Side-chain edits in a minibinder directed at an Actinomycetota thioesterase-like protein

The target was a fluoroacetyl-CoA-specific thioesterase-like domain-containing protein from Actinomycetota.

Target sequence: MKAEQVIGVIGMATMTIRPGDTSVAQGVNDLPVIGSNQLLSLMESACSTAIIEFLDFGETTITTSSQVDICGAAGVGIEIHATARCLGLDENILKFEVEVHQVARLIATGLLTRKFVERVSFMARVAAETMMAEKGASVSENKVASSLNF

Starting binder sequence: MKEKKTELKKGKKYTADTFAYQEGGKVVASAVAYDENGEPVGKLEFETDKPFSKSLIETILEKVREFLKK

Predicted structure:
């Protein structure tokens, strides 16, 4: 990664809200307004866009922590935009501040922690961790069967 | 300012996803236009020497709106 030049970089992403992006469509409540998960997704897109030129071949970024404060709502058909600024980098860990607006109206703010990962090694680790979890479940089932035999 | 764009059909409604970032001292912006079925049907690309700012964000969004209004 080309680390030291990322501080202060800005990225933007927009979306137009669709029925499937709403809280009601996702079963959270009965309100036809943008869901908090979709606001987070848009914030992540702006963060990824901000640092796109600093990715090495085969690199991406993932979110490891987020804080989202929502102070506005927007319904189907409304266009919103997220603007992200990189606040810092420590090793491979990035911090961003993000705002989501409808035109000039503030909808949400976010503080996101993201990290650089290499795609192939990341997916290999996921597969290994999945396999280890499945082995633990099989061992536990065998122990339960043994304890049921007096 | 360099610009590339697809010609969109007049009288149709489109939406767009827009992305903008800083590259080599310039701001690079792109938008993908979608038709009513959600299919990508066009693209707008442009760049500017202006620094990233609230006023540039407004300019980018206005340029995308003009691209969609055919």
């Amino acid at each position: 990664m080309k680390a030291e030049q990322v501080i202060g970089v800005i990225g933007m992403a927009t979306m137009t809200i669709r029925p499937g992006d709403t809280s009601v469509a996702q079963g959270v409540n009965d309100l036809p307004v943008i869901g908090s998960n979709q606001l987070l997704s848009l914030m992540e897109s702006a963060c990824s866009t901000a640092i796109i030129e600093f990715l090495d071949f085969g690199e991406t970024t993932i979110t490891t922590s987020s804080q989202v404060d929502i102070c506005g709502a927007a319904g189907v058909g409304i266009e919103i935009h997220a603007t992200a600024r990189c606040l810092g980098l420590d090793e491979n860990i990035l911090k961003f501040e993000v705002e989501v607006h409808q035109v000039a109206r503030l909808i949400a703010t976010g503080l996101l922690t993201r990290k650089f990962v290499e795609r192939v090694s990341f997916m290999a680790r996921v597969a290994a961790e999945t396999m280890m979890a499945e082995k633990g479940a099989s061992v536990s089932e065998n122990k339960v069967a043994s304890s049921l035999n007096f | 300012m360099k610009e590339k764009k697809t010609e969109l059909k007049k009288g149709k409604k489109y939406t767009a996803d827009t992305f903008a970032y800083q590259e080599g001292g310039k701001v690079v912006a792109s938008a993908v236009a979608y038709d009513e079925n959600g299919e990508p049907v066009g693209k707008l690309e442009f760049e500017t020497d202006k620094p990233f700012s609230k006023s540039l964000i407004e300019t980018i969004l206005e340029k995308v709106r003009e691209f969609l209004k055919k």

All structures and changes in binding described here were computed from models of the interface, and none was measured.

(1) Predicted binding after F19W was far worse than that of the parent, the best design so far and here the starting sequence. Phe19, in the binder's second strand, had rested against Ala13 of the target. With tryptophan there, no reliable complex emerged, which suggested that the larger ring did not fit.

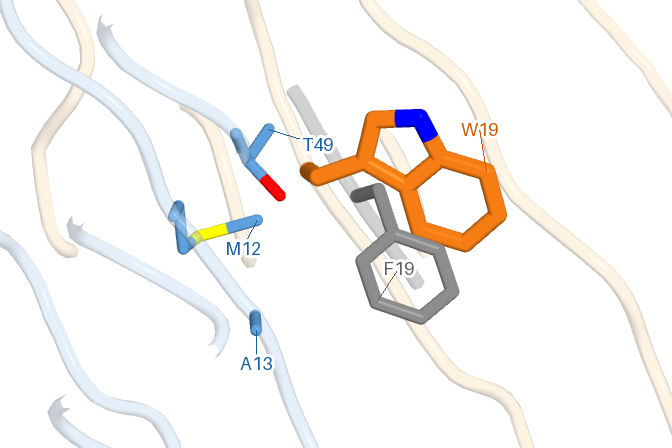
F19W laid onto the parent's pose, with the old side chain in gray, the new one in orange and target residues Met12, Ala13 and Thr49 in blue. Each close-up shows one of several predicted models, with close polar atoms joined by dashes; a bond that most other predictions lack is treated as absent in the text.

(2) With Q22K, the binder was expected to bind the target less avidly. Gln22, further along the same strand, had only grazed target Ile10 and Glu53, and the lysine mutant could not be placed with confidence. Such light contacts did not explain the loss, but a positive charge here evidently drew no net benefit from the nearby glutamate.

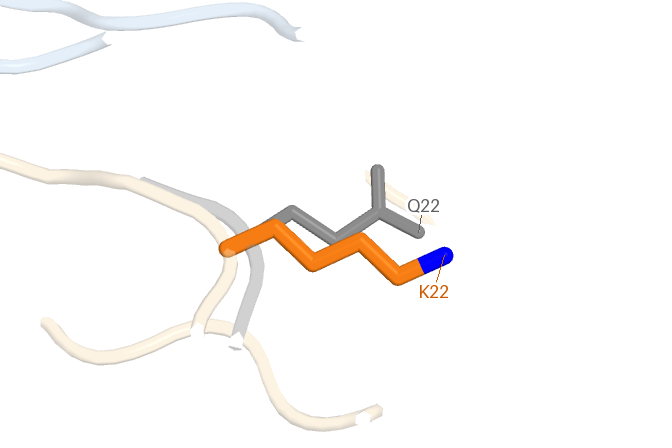
Q22K, with no target residue near enough to be drawn.

(3) The edit A20G left the modelled hold on the target neither tighter nor looser, and it was not retained. Binder Ala20 had both leaned on target Met12 and shared a backbone hydrogen bond with it; glycine kept only the bond. Elsewhere, binder Ile60 met Met12, binder Asp17 formed a salt bridge with target Arg18, and binder Glu23 no longer held its charge close to target Glu53. These shifts may have offset the missing methyl group.

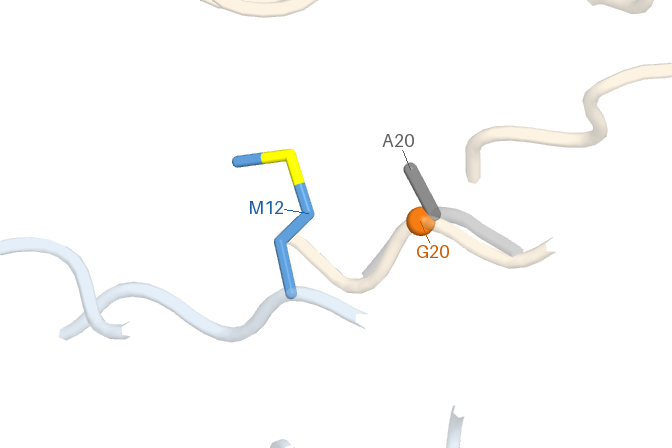
A20G beside target Met12.

(4) Engineering A16V into the binder made it a far looser predicted partner. Ala16, in the second strand, had lain at the fringe of target Thr14, Thr16 and Glu79, whereas the valine mutant had no dependable binding mode. A branched side chain may have been too bulky for this position.

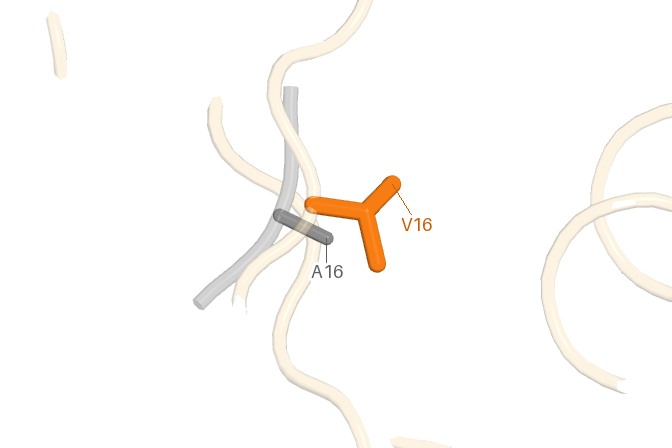
A16V laid onto the parent's pose, with no target residue near enough to be drawn.

(5) When T18F was introduced, the computed complex was much weaker. Binder Thr18 had packed against target Met12 and Thr14, while its backbone hydrogen-bonded to Thr14 in the manner of paired strands. Phenylalanine left no well-defined arrangement, perhaps because its ring prevented the two backbones from approaching closely.

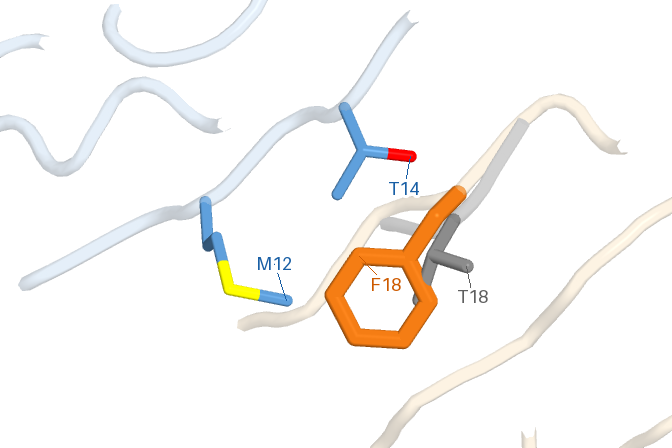
T18F laid onto the parent's pose, beside target Met12 and Thr14.

(6) The predicted effect of D17N/A20L/Q22I on binding was strongly detrimental. In the parent's second strand, Asp17 had brushed target Thr14 and Met15, Ala20 had paired with target Met12, and Gln22 had been peripheral. The mutant's position on the target was uncertain. Crowding by leucine was plausible, but the three edits could not be separated.

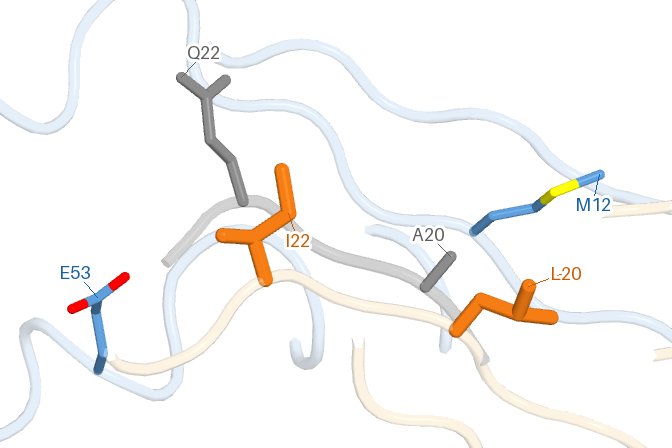
A20L and Q22I with target Met12 and Glu53.

(7) Modelled binding after E23H was better than that of the parent. Glu23, in the binder's second strand, had lain against target Glu53, bringing two negative charges together. Histidine preserved the packing and added a hydrogen bond to Glu53, so the gain probably came from exchanging repulsion for a compatible polar contact. This mutant became the parent.

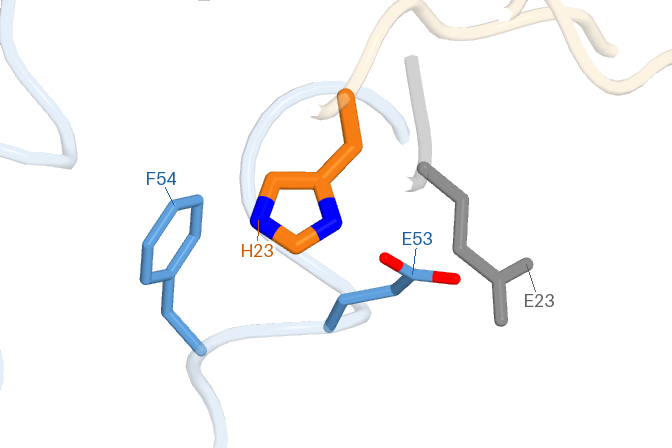
E23H with target Glu53 and Phe54.

(8) With T18E/Q22L/I60V, the binder was predicted to bind far less avidly. Binder Thr18 had been closely engaged with target Met12 and Thr14, while Gln22 and the helix residue Ile60 had only skimmed target Ile10 and Met12, respectively. No convincing complex remained. Glutamate favors strands less than threonine does and may have disturbed the pairing, although no edit was isolated.

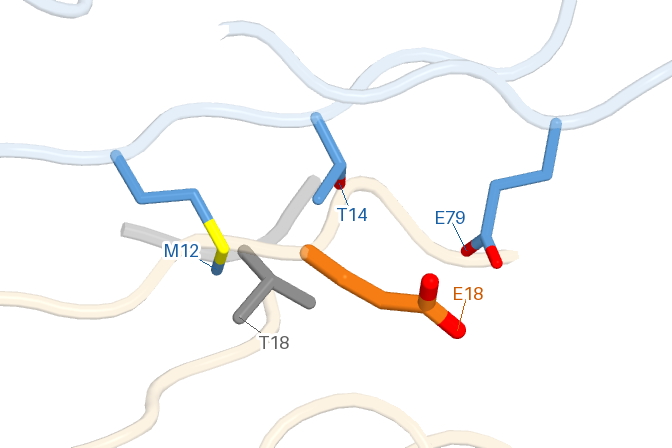
T18E laid onto the parent's pose, with target Met12, Thr14 and Glu79.

(9) The edit Q22V made the computed hold on the target much looser. Valine touched target Ile10 as lightly as glutamine had. Binder Thr18 lost its packing against target Met12 but gained a hydrogen bond to Thr14, and binder Ile60 and Leu61 settled against Met12 and Thr14, respectively. This rearrangement did not readily account for so large a loss.

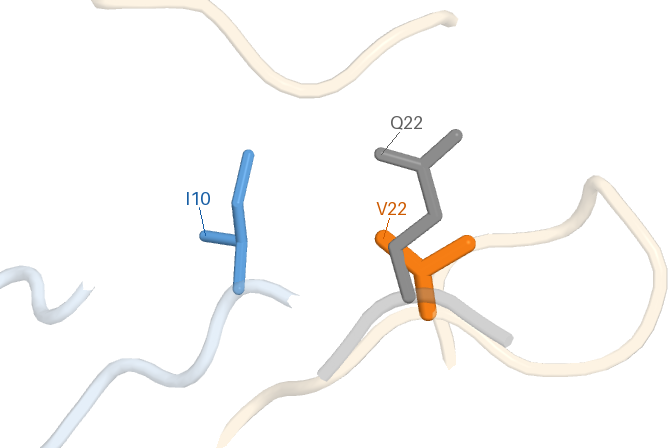
Q22V beside target Ile10.

(10) Building in A20W/Y21T/H23V gave the target a far looser partner in the model. The parent had engaged target Met12 through Ala20, target Thr49, Ile52 and Glu53 through Tyr21, and Glu53 again through His23. The mutant could not be reliably positioned. Added bulk, a lost aromatic ring and a lost hydrogen bond could each have contributed.

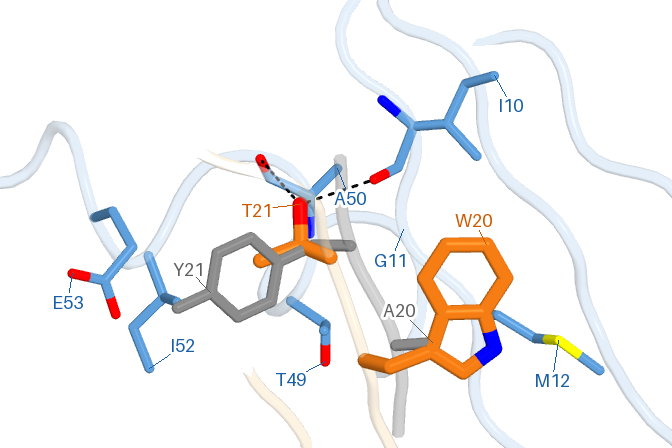
Y21T and A20W with target Ile10, Gly11, Met12, Thr49, Ala50, Ile52 and Glu53.

(11) When K70Q was introduced, the predicted complex was about as tight as before, and the parent was kept. Neither lysine nor glutamine at the binder's C terminus made lasting contact with the target. Binder Thr18 ceased to pack against target Met12, apparently at little cost.

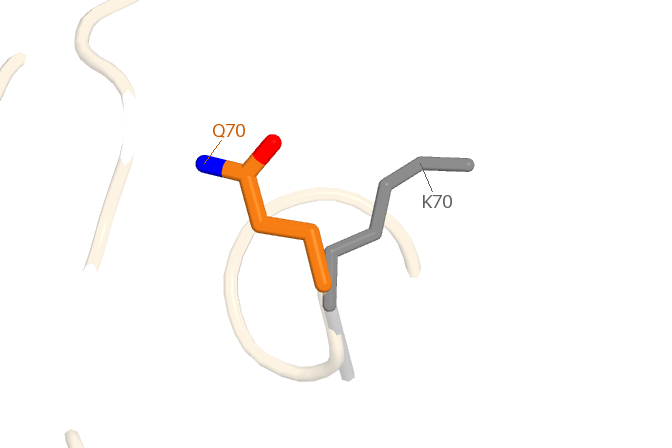
K70Q, with no target residue near enough to be drawn.

(12) The computed effect of F67W on binding was neutral, and the edit was not carried forward. Neither aromatic residue at this position in the binder's helix engaged the target consistently. That may explain why an exchange so costly at binder position 19 was tolerated here.

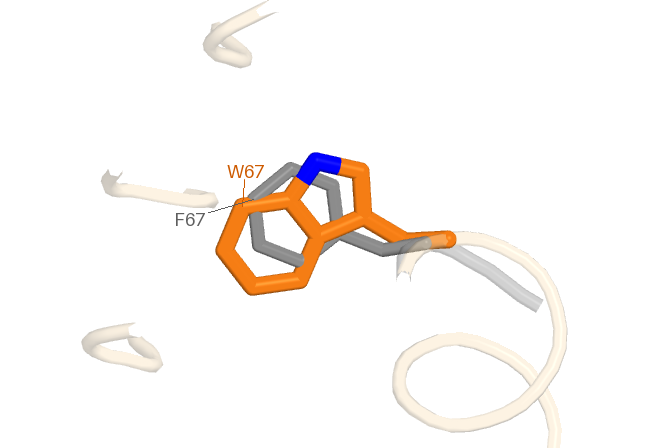
F67W, with no target residue near enough to be drawn.

(13) Predicted binding after Q22Y was far worse than that of the parent. Binder Gln22 had made only glancing contact with target Ile10, yet tyrosine left no trustworthy binding mode. Since lysine and valine had also fared poorly, the position seemed to prefer a neutral, flexible, polar side chain.

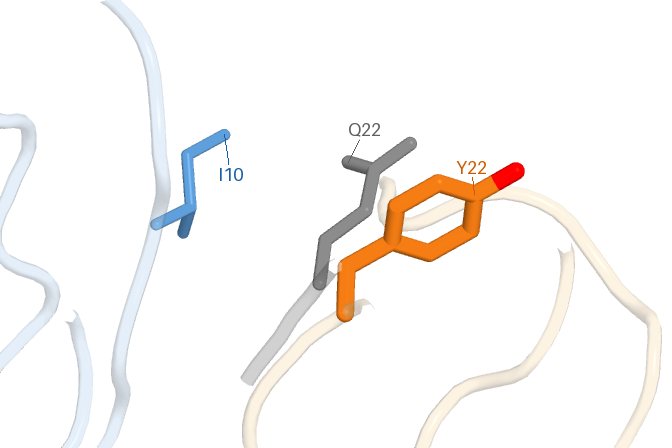
Q22Y beside target Ile10.

(14) With H23K, the binder was expected to bind more avidly, and this mutant became the parent. Lysine still lay against target Glu53 but lacked the histidine's hydrogen bond, while binder Gln22 gained one to the backbone of target Ile10. That new bond and a general attraction between opposite charges may both have helped, although no salt bridge appeared.

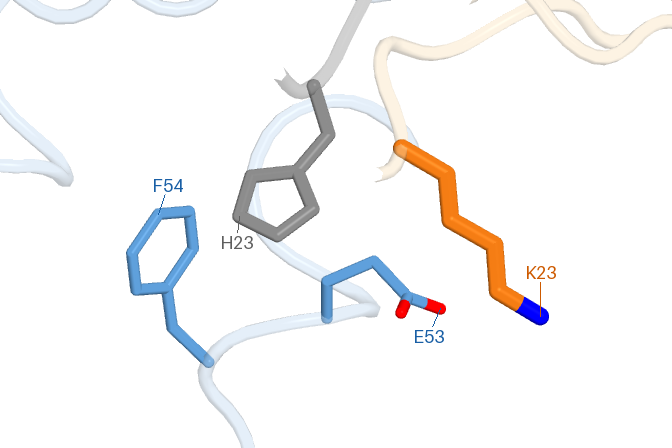
H23K with target Glu53 and Phe54.

(15) The edit F52V greatly loosened the modelled hold on the target. Phe52, in a binder loop, had packed against target Ile10, as valine also did. Binder Thr18 traded its packing against target Met12 for a hydrogen bond to Thr14, binder Ile60 reached Met12, and binder Arg65 formed a salt bridge with target Glu79. These additions apparently could not replace the ring's broad hydrophobic surface.

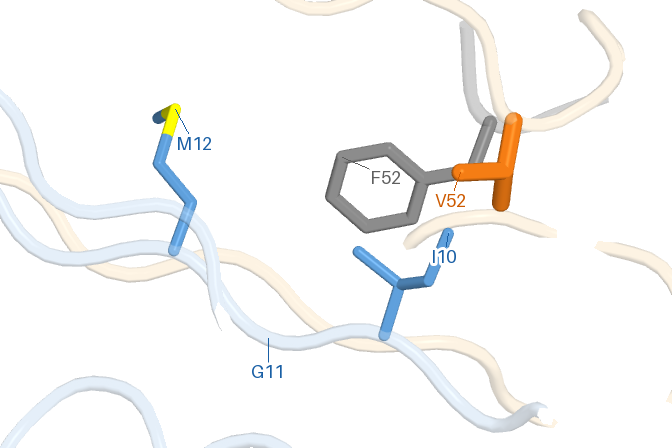
F52V with target Ile10, Gly11 and Met12.

(16) Engineering A20H into the binder made it a much looser predicted partner. Binder Ala20 had sat against target Met12 with their backbones hydrogen-bonded, and histidine yielded no credible complex. Together with the tolerance of glycine, and the losses in mutants containing leucine or tryptophan here, this implied room for only a small residue.

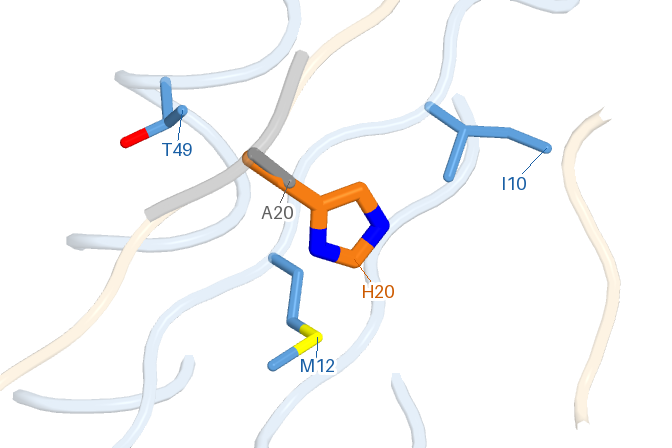
A20H with target Ile10, Met12 and Thr49.

(17) When V28Y was introduced, the computed complex was far weaker. Neither residue at this site in the binder's third strand contacted the target steadily. Target Glu53 gained a hydrogen bond from binder Tyr21 and a salt bridge with Lys23, and the bond from binder Gln22 to target Ile10 gave way to one between their backbones. The contacts did not explain the loss; strain within the binder's fold was one possibility.

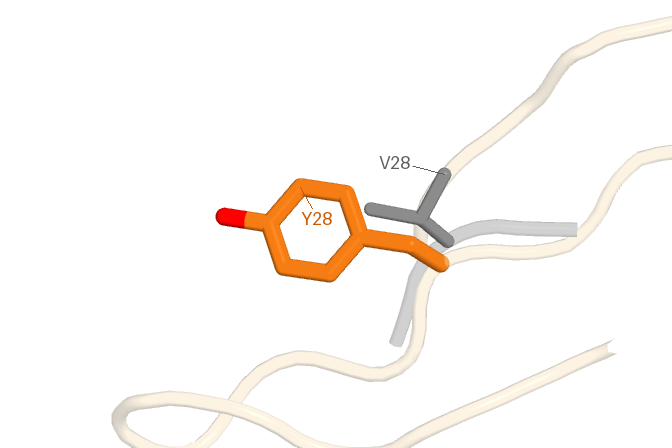
V28Y, with no target residue near enough to be drawn.

(18) The predicted effect of Y21Q on binding was severely detrimental. Binder Tyr21 had spanned Thr49, Ile52 and Glu53 on a target helix. Glutamine kept the contact with Thr49 and hydrogen-bonded to its backbone, but lost the other two. Binder Thr18 also lost its packing against target Met12, and Gln22 its bond to target Ile10. A new polar bond seemed a poor substitute for the ring's coverage.

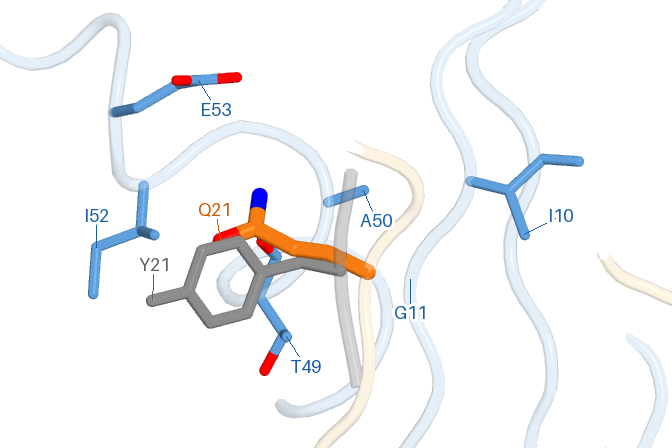
Y21Q with target Ile10, Gly11, Thr49, Ala50, Ile52 and Glu53.

(19) Modelled binding after K43E/S53N/K70Q was better than that of the parent, and all three edits were kept. They lay in the binder's fourth strand, a loop and the C terminus, respectively, and none of these sites had persistent target contact before or after. The contacts therefore offered no explanation. K70Q alone had been neutral in an earlier parent, but the gain could not be assigned to any single edit.

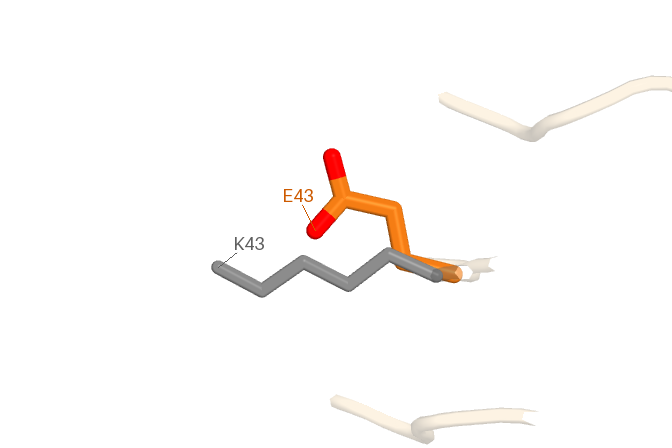
K43E, with no target residue near enough to be drawn.

The best design overall carried E23K/K43E/S53N/K70Q relative to the starting binder and was predicted to bind far better, with a confidently modelled interface.

Final binder sequence: MKEKKTELKKGKKYTADTFAYQKGGKVVASAVAYDENGEPVGELEFETDKPFNKSLIETILEKVREFLKQ

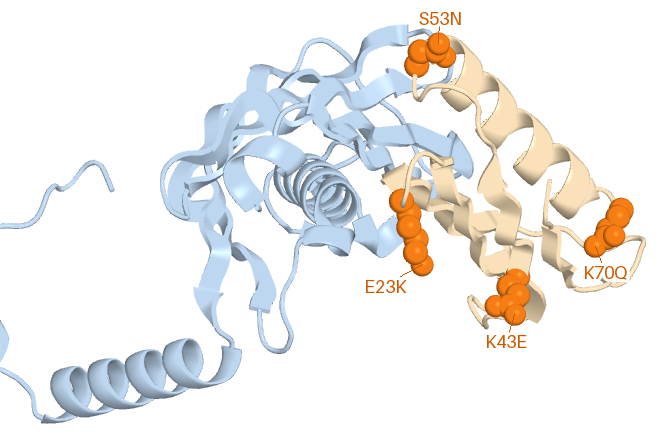
The whole final complex, with the target in pale blue, the binder in pale orange and side chains that differ from the start as orange spheres.

Against this target, the predictions favored a binder strand running along target residues Ile10 to Thr16, secured by backbone hydrogen bonds from binder positions 18 and 20 to target Thr14 and Met12. On that binder strand, they favored alanine at 16, threonine at 18, phenylalanine at 19 against target Ala13, and alanine or glycine at 20. They also favored tyrosine at 21 to cover the target helix, glutamine at 22 to bond with the backbone of target Ile10, and lysine at 23, ahead of histidine, opposite target Glu53. Hydrophobic support came from binder Phe52 against target Ile10. Binder Ile57 and Leu61 shared target Met12 and reached Thr83 and His81, respectively, and binder Thr15 met target Thr16, although these three binder positions were never varied.

The predictions disfavored added bulk at binder positions 16, 18, 19, 20 and 28, loss of the aromatic rings at 21 and 52, replacement of Gln22, and a negative charge facing target Glu53. Additional hydrogen bonds or salt bridges did not rescue mutants that departed from these preferences.